Point mutations in a minibinder designed against mycobacterial lipoprotein LppE

Target, LppE from Mycobacterium: MSNRVGLVAAAALVISSSAACSSEALAERAAGTLPPGSAQVAIDGNTRPVMQSVRCAPPERHLSTISAGNDASGLTVMVSNAGKLTVEFVRIRNLDGFSGDYNQGLAGNDATVVLNDSTYQIAGVAVGYGSKSPEPTKTPFTIKVSC

Starting binder, 64 residues: NQLKNYIKEKLKMAIDAIIEDIYYFLENNPDGDEEDLKDLIETIIIIIIQTILQIIKEIKLYFQ

The predicted pose of the binder on its target:
């Protein structure tokens, strides 16, 4: 028992309370999930920092729209549950200098989507530009987003 | 309104794809090879047709 350390721990508890909050936030998240209102994108295998400006429009019938970031630098995803959960499109704008689109009807291979807990996990290939490419590229992406 | 958003975004993506293909063709075919021009036109037509078909499908689903 740490009761003798408890007298010193009273002062240390004040100091370490922020560390405990950080540890509990990590412990509350299952692997591969994100806190509500956050998103994480990887472009060409390069994982970006977590984004906090997620907006989830109310679903209408089978369609749901999820956005992160802003018009200048961000993404928009629409998913459908008319049957299986599917990705209808992904629009990526200026993330690490990359801008590109996944369009379900024009893509060779469909993007995948899984809903794990409250986190959408999306993987696919977007067609677009990096900052130095003179021609469009097929660039793999992943998106994790939780409303 | 998700159907309006679907239509708007699909049209934007189609227009962006067409413009991208045109600029790519101009950059890589300065002499105007007729066979490459035919391929560009066919690709543009496919983009338009596929976009229209997807929109029609979603409109049908909206009324079911």
């Amino acid at each position: 028992m740490s009761n003798r350390v408890g007298l010193v721990a009273a002062a240390a508890l004040v100091i370490s309370s922020s560390a405990a909050c950080s540890s509990e936030a990590l412990a509350e998240r299952a692997a591969g999930t994100l806190p509500p209102g956050s998103a994480q994108v990887a472009i060409d295998g390069n994982t970006r920092p977590v984004m906090q400006s997620v907006r989830c429009a109310p679903p209408e019938r089978h369609l749901s729209t999820i956005s992160a970031g802003n018009d200048a630098s961000g993404l928009t995803v629409m998913v459908s549950n008319a049957g299986k959960l599917t990705v209808e499109f992904v629009r990526i704008r200026n993330l690490d200098g990359f801008s590109g689109d996944y369009n379900q009807g024009l893509a060779g291979n469909d993007a995948t989507v899984v809903l794990n807990d409250s986190t959408y996990q999306i993987a696919g290939v977007a067609v677009g530009y990096g900052s130095k490419s003179p021609e469009p590229t097929k660039t793999p992406f992943t998106i994790k987003v939780s409303c | 309104n998700q159907l309006k958003n679907y239509i708007k975004e699909k049209l934007k993506m189609a227009i962006d794809a067409i413009i991208e293909d045109i600029y790519y063709f101009l950059e890589n075919n300065p002499d105007g090879d007729e066979e490459d021009l035919k391929d560009l036109i066919e690709t543009i037509i496919i983009i338009i047709i596929q976009t229209i078909l997807q929109i029609i499908k979603e409109i049908k689903l909206y009324f079911q």

The site spans several strands of LppE and the loops and short helix beside them. Binder helix 1 runs from target Glu60, past hydrophobic Met78 and Phe89 and basic Arg91 and Arg93, to target Tyr129 and Pro136. Helix 2 meets target Gly105 and Leu106 and, near its end, target Arg61 and His62. All structures and binding effects described here are computed, not measured. Each mutant is made from and compared with the template, the best design so far. Mutations are always in the binder.

M13Y is predicted to bind more weakly than the starting design. Met13 nestles among target Phe89, Arg91, Asp101 and Asn103, whereas the tyrosine mutant cannot be placed reliably. A rigid ring may not fit where flexible methionine does.

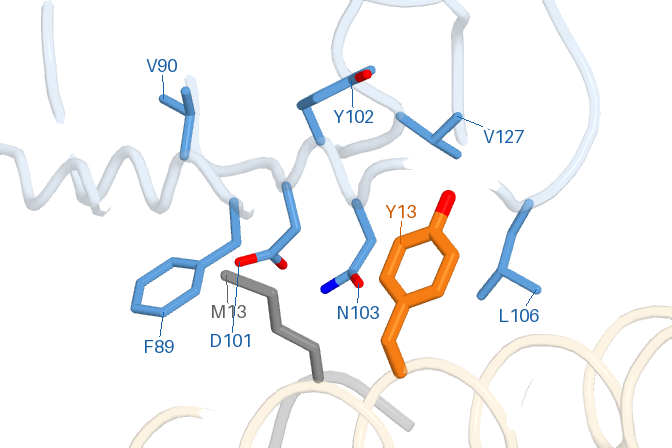
M13Y near target Phe89, Asp101 and Asn103, with the old side chain gray, the new one orange and target residues blue. Throughout, dashed lines are the polar contacts of just the one model drawn; the text follows the consensus of the predictions, so the two can differ.

Y62E ranks level with the template. Near the end of helix 2, Tyr62 rests against target Arg61 and hydrogen-bonds to it through the binder backbone. Glutamate only grazes that arginine, suggesting that the ring is dispensable.

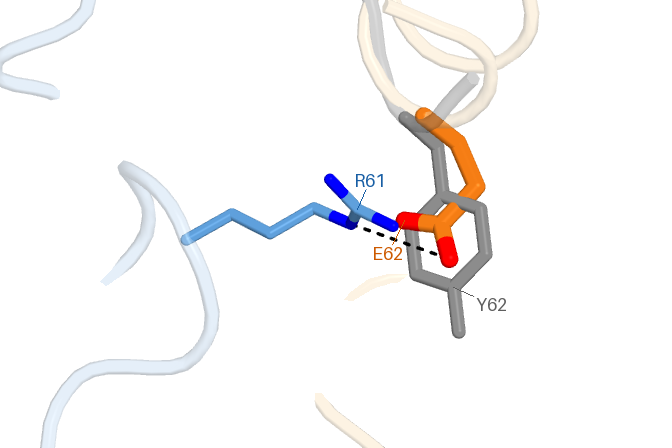
Y62E beside target Arg61.

The predicted effect of E27I is neutral. Glu27, in helix 1, has no lasting target contact, and isoleucine merely brushes target Pro134, probably burying too little surface to matter.

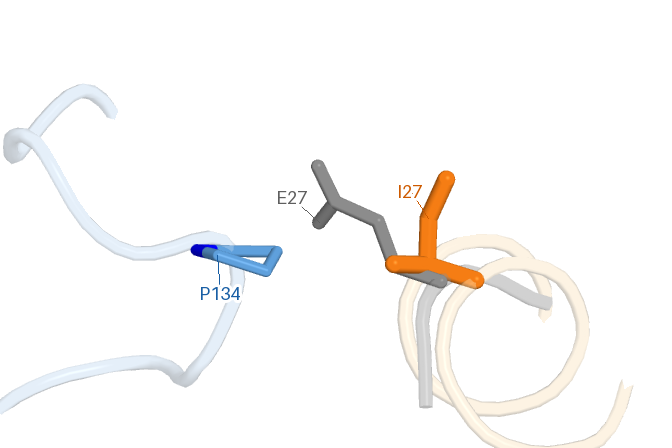
E27I beside target Pro134.

Q54E leaves the ranking about the same. Both side chains lie against target Gly105 from helix 2. Glutamate also brings a negative charge near target Glu88, at no evident cost.

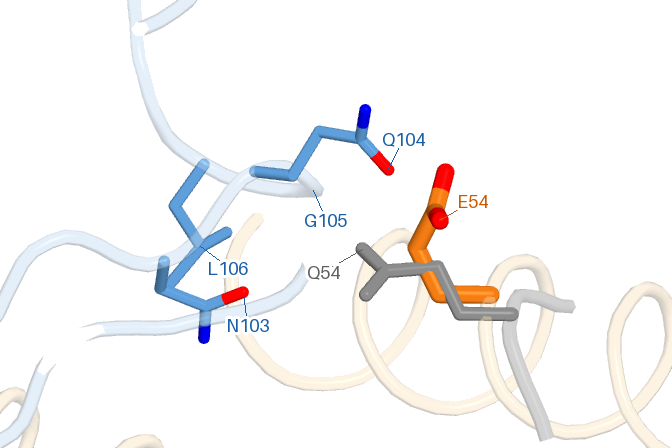
Q54E with target Asn103, Gln104, Gly105 and Leu106.

Q2N is computed to be neutral. At the start of helix 1, the shorter amide trades a hydrogen bond to the backbone of target Pro58 for one to that of target Leu63. It retains the bonds to target Glu60 and Thr65, so the exchange appears even.

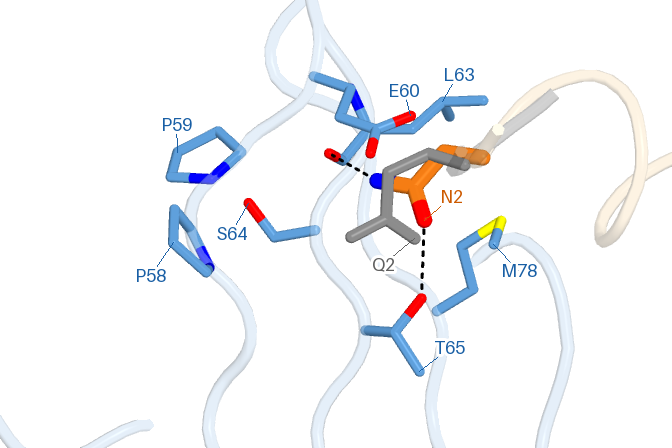
Q2N among target Pro58, Glu60, Leu63 and Thr65.

Y6L is predicted to bind about as tightly as the template. Tyr6, in helix 1, touches target Met78 and Glu88. Leucine keeps both and reaches target Leu63 and Phe89, while binder Lys10 gains a salt bridge to target Glu88. The added contacts bring no net advantage.

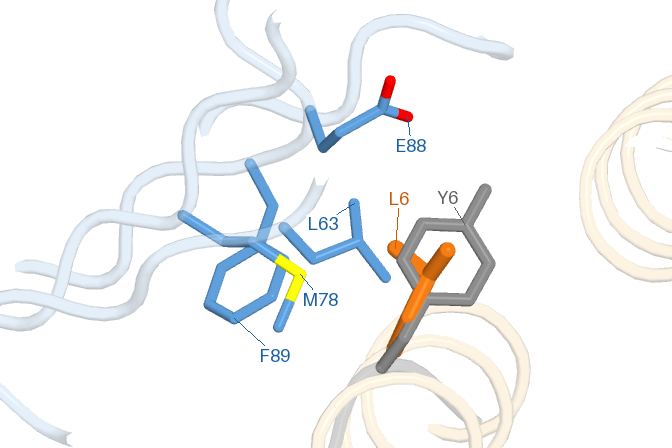
Y6L with target Leu63, Met78, Glu88 and Phe89.

With E27D, the ranking hardly moves. Neither acid holds a steady contact with LppE, consistent with a position outside the main interface.

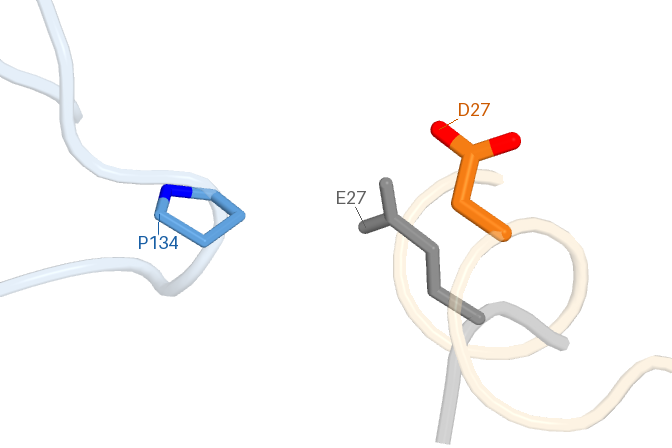
E27D near target Pro134.

M13R is computed to be strongly unfavorable. No dependable bound arrangement emerges once arginine replaces the methionine lying against target Phe89. Partly burying a positive charge beside target Arg91 is a plausible cause.

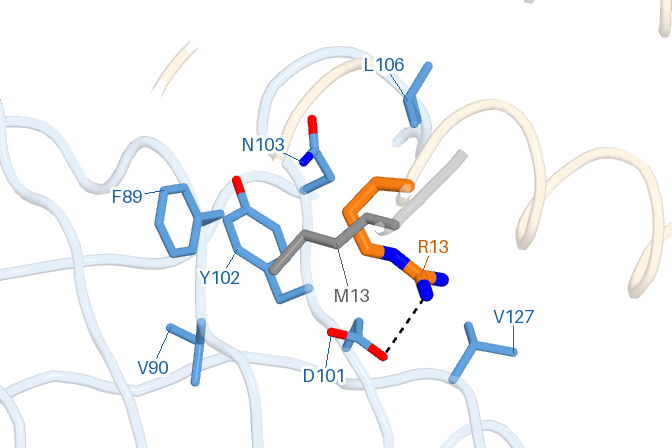
M13R with target Phe89, Asp101 and Asn103.

Q54K makes no appreciable predicted difference. Lysine exchanges the contact with target Gly105 for packing and a hydrogen bond with target Gln104, whose backbone also gains a bond from binder Lys10. Position 54 thus appears to accept either charge.

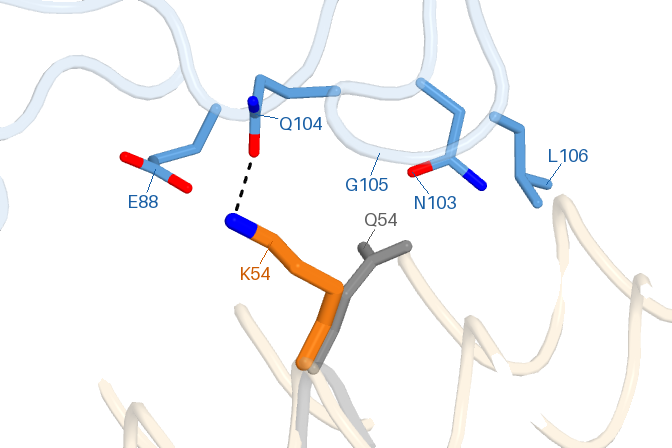
Q54K with target Glu88, Gln104 and Gly105.

Y62K ranks far lower. Tyrosine leans on target Arg61, but the lysine mutant has no trustworthy placement. Since glutamate is tolerated here, repulsion from that arginine is a likelier explanation than loss of the ring.

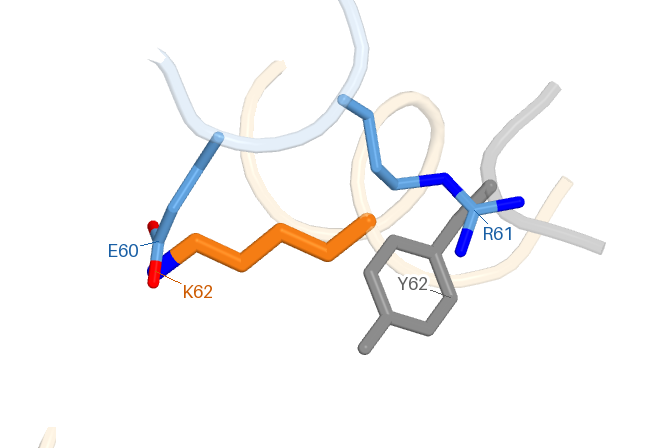
Y62K beside target Glu60 and Arg61.

E20M is predicted to bind more tightly. Glu20, in helix 1, hydrogen-bonds to target Tyr129 and touches target Pro136. Methionine gives up the bond and spreads across target Val127, Gly128, Tyr129 and Pro136. This largely nonpolar patch probably suits a hydrophobic chain better than a carboxylate, which is costly to strip of water. E20M is carried forward in the template.

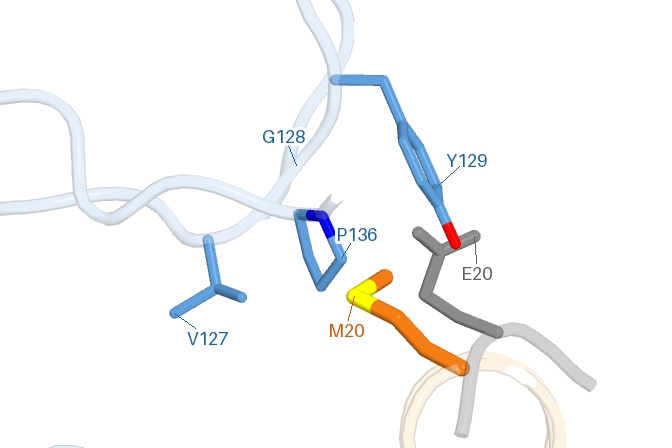
E20M with target Val127, Gly128, Tyr129 and Pro136.

On the new template, the predicted effect of K10R is negative. Lys10, in helix 1, hydrogen-bonds to target Asn103 and the backbones of target Glu88 and Gln104. Arginine loses the last of these but adds a salt bridge to target Glu88 and contact with target Phe89. The binder shifts, however, and its Gln2 and Asn5 lose their bonds to target Thr65, with Asn5 also leaving target Met78. These distant losses may outweigh the local gains.

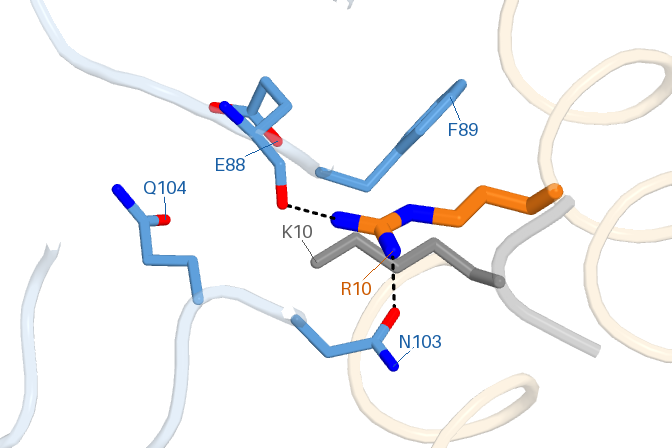
K10R among target Glu88, Phe89, Asn103 and Gln104.

N28R ranks alongside the template. Asn28, late in helix 1, only skims target Glu135, and arginine forms no lasting contact despite the opposite charge nearby.

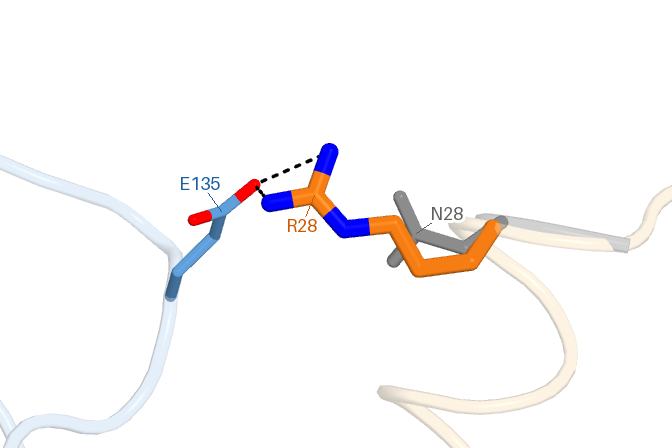
N28R near target Glu135.

N1I is computed to be unfavorable. Either residue at the binder's amino terminus uses its backbone to hydrogen-bond to target Glu60, so the contacts do not explain the decline.

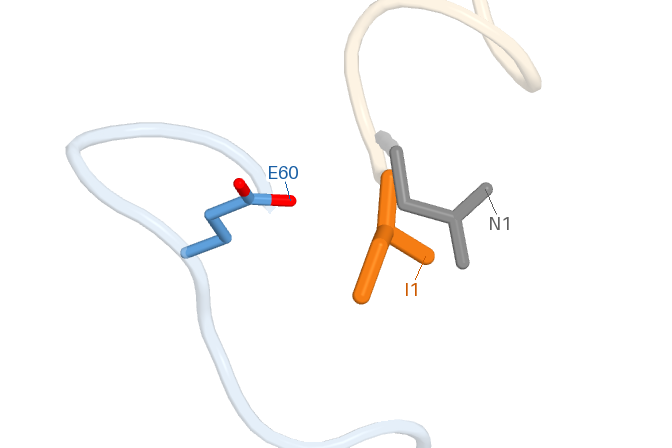
N1I beside target Glu60.

For Q54H, predicted binding is essentially unchanged. Histidine sits against target Gly105 as glutamine does, again suggesting a permissive position.

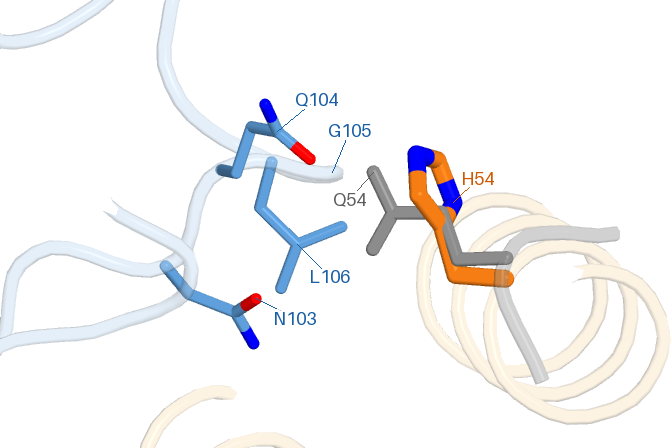
Q54H with target Gln104, Gly105 and Leu106.

M13D is predicted to bind much more weakly. Methionine fits against target Phe89, Asp101 and Asn103, while the aspartate mutant finds no reliable position. A short acid would cover the ring poorly and could repel target Asp101. Together with the tyrosine and arginine results, this points to a need for a flexible, nonpolar side chain.

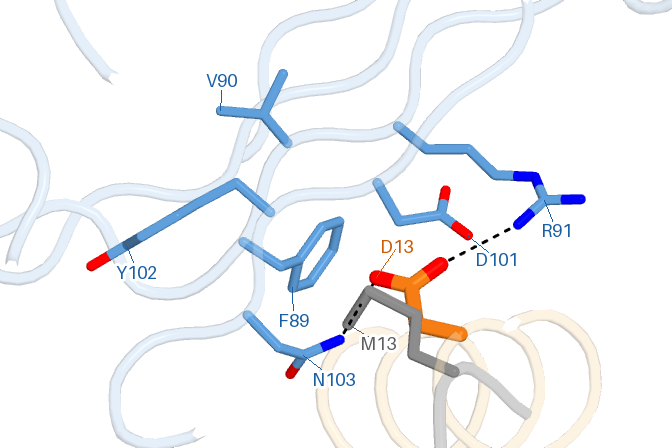
M13D among target Phe89, Arg91, Asp101 and Asn103.

T51I has a neutral computed effect. In helix 2, isoleucine settles against target Leu106, which threonine scarcely reaches. Binder Gln50 loses its contact with the same leucine, so one contact may simply replace another.

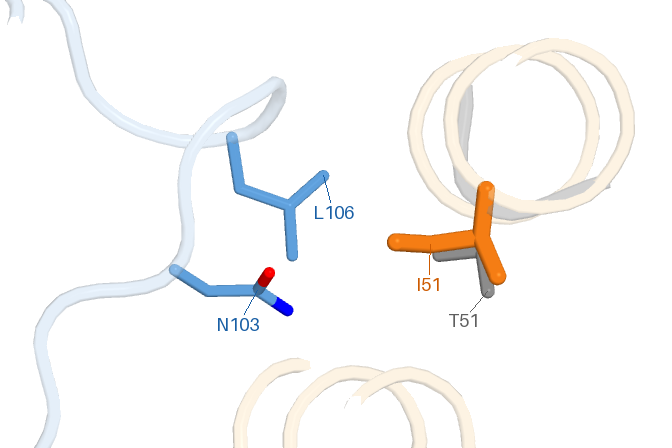
T51I near target Asn103 and Leu106.

The predicted effect of E9D is strongly negative. Glu9, in helix 1, lies along target Phe89 and forms a salt bridge with target Arg91, whereas the mutant's binding mode is uncertain. Aspartate keeps the charge but is one methylene shorter, which suggests that reach matters here.

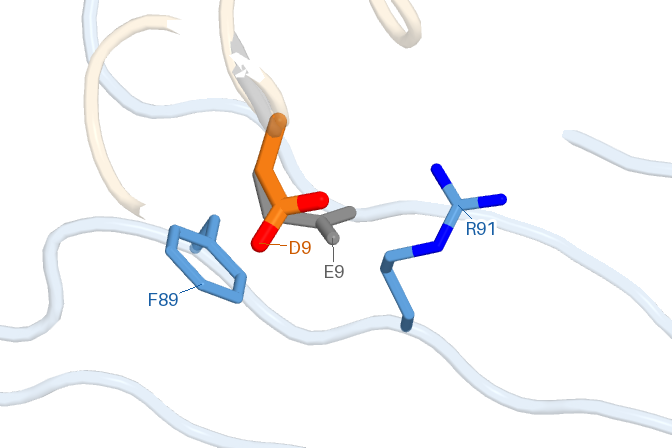
E9D, overlaid on the template's pose, with target Phe89 and Arg91.

K12E ranks far higher. Lys12, in helix 1, presses against target Arg91, putting two positive charges together. Glutamate forms a salt bridge with that arginine instead, and turning repulsion into attraction probably accounts for the large gain. The mutation is kept.

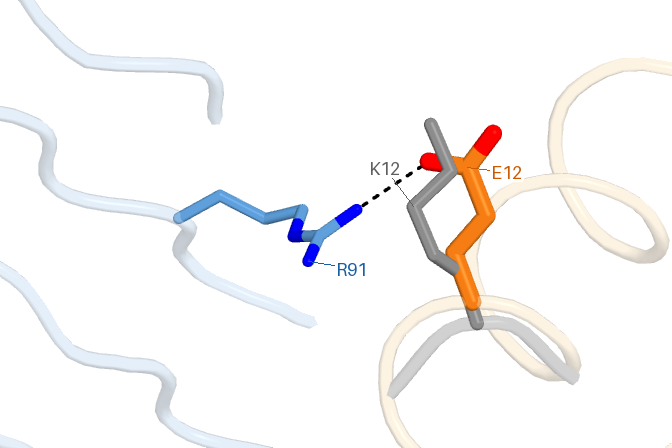
K12E beside target Arg91.

The best design overall is K12E+E20M, which ranks far higher than the start and has a confidently predicted interface: NQLKNYIKEKLEMAIDAIIMDIYYFLENNPDGDEEDLKDLIETIIIIIIQTILQIIKEIKLYFQ

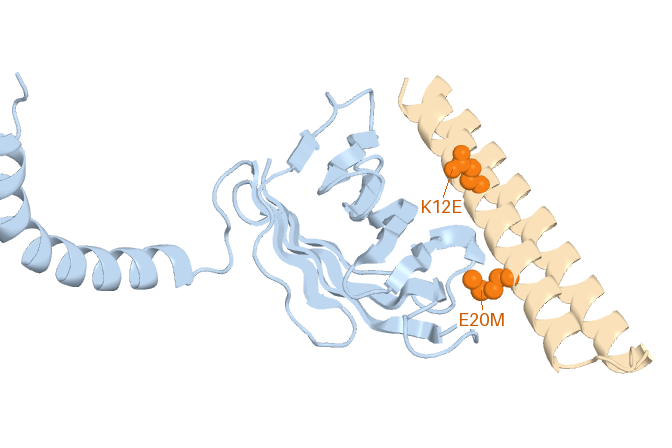
The final complex, with LppE pale blue, the binder pale orange and its Glu12 and Met20 side chains as orange spheres.

The predictions favor an interface carried mainly by helix 1, with acids facing the target's strand arginines. Binder Glu9 and Glu12 pair with target Arg91, and Asp16, which was not varied, pairs with target Arg91 and Arg93. Methionine is preferred at position 13, against target Phe89, and at position 20, against target Val127, Tyr129 and Pro136. Lysine is favored over arginine at 10, and asparagine over isoleucine at 1. Binder positions 2, 6, 27, 28, 51 and 54 tolerate the substitutions tried without gaining from them, even where contacts are added.

The predictions disfavor a shorter acid at 9, tyrosine or a charged residue at 13, and lysine at 12 or 62, where it faces a target arginine.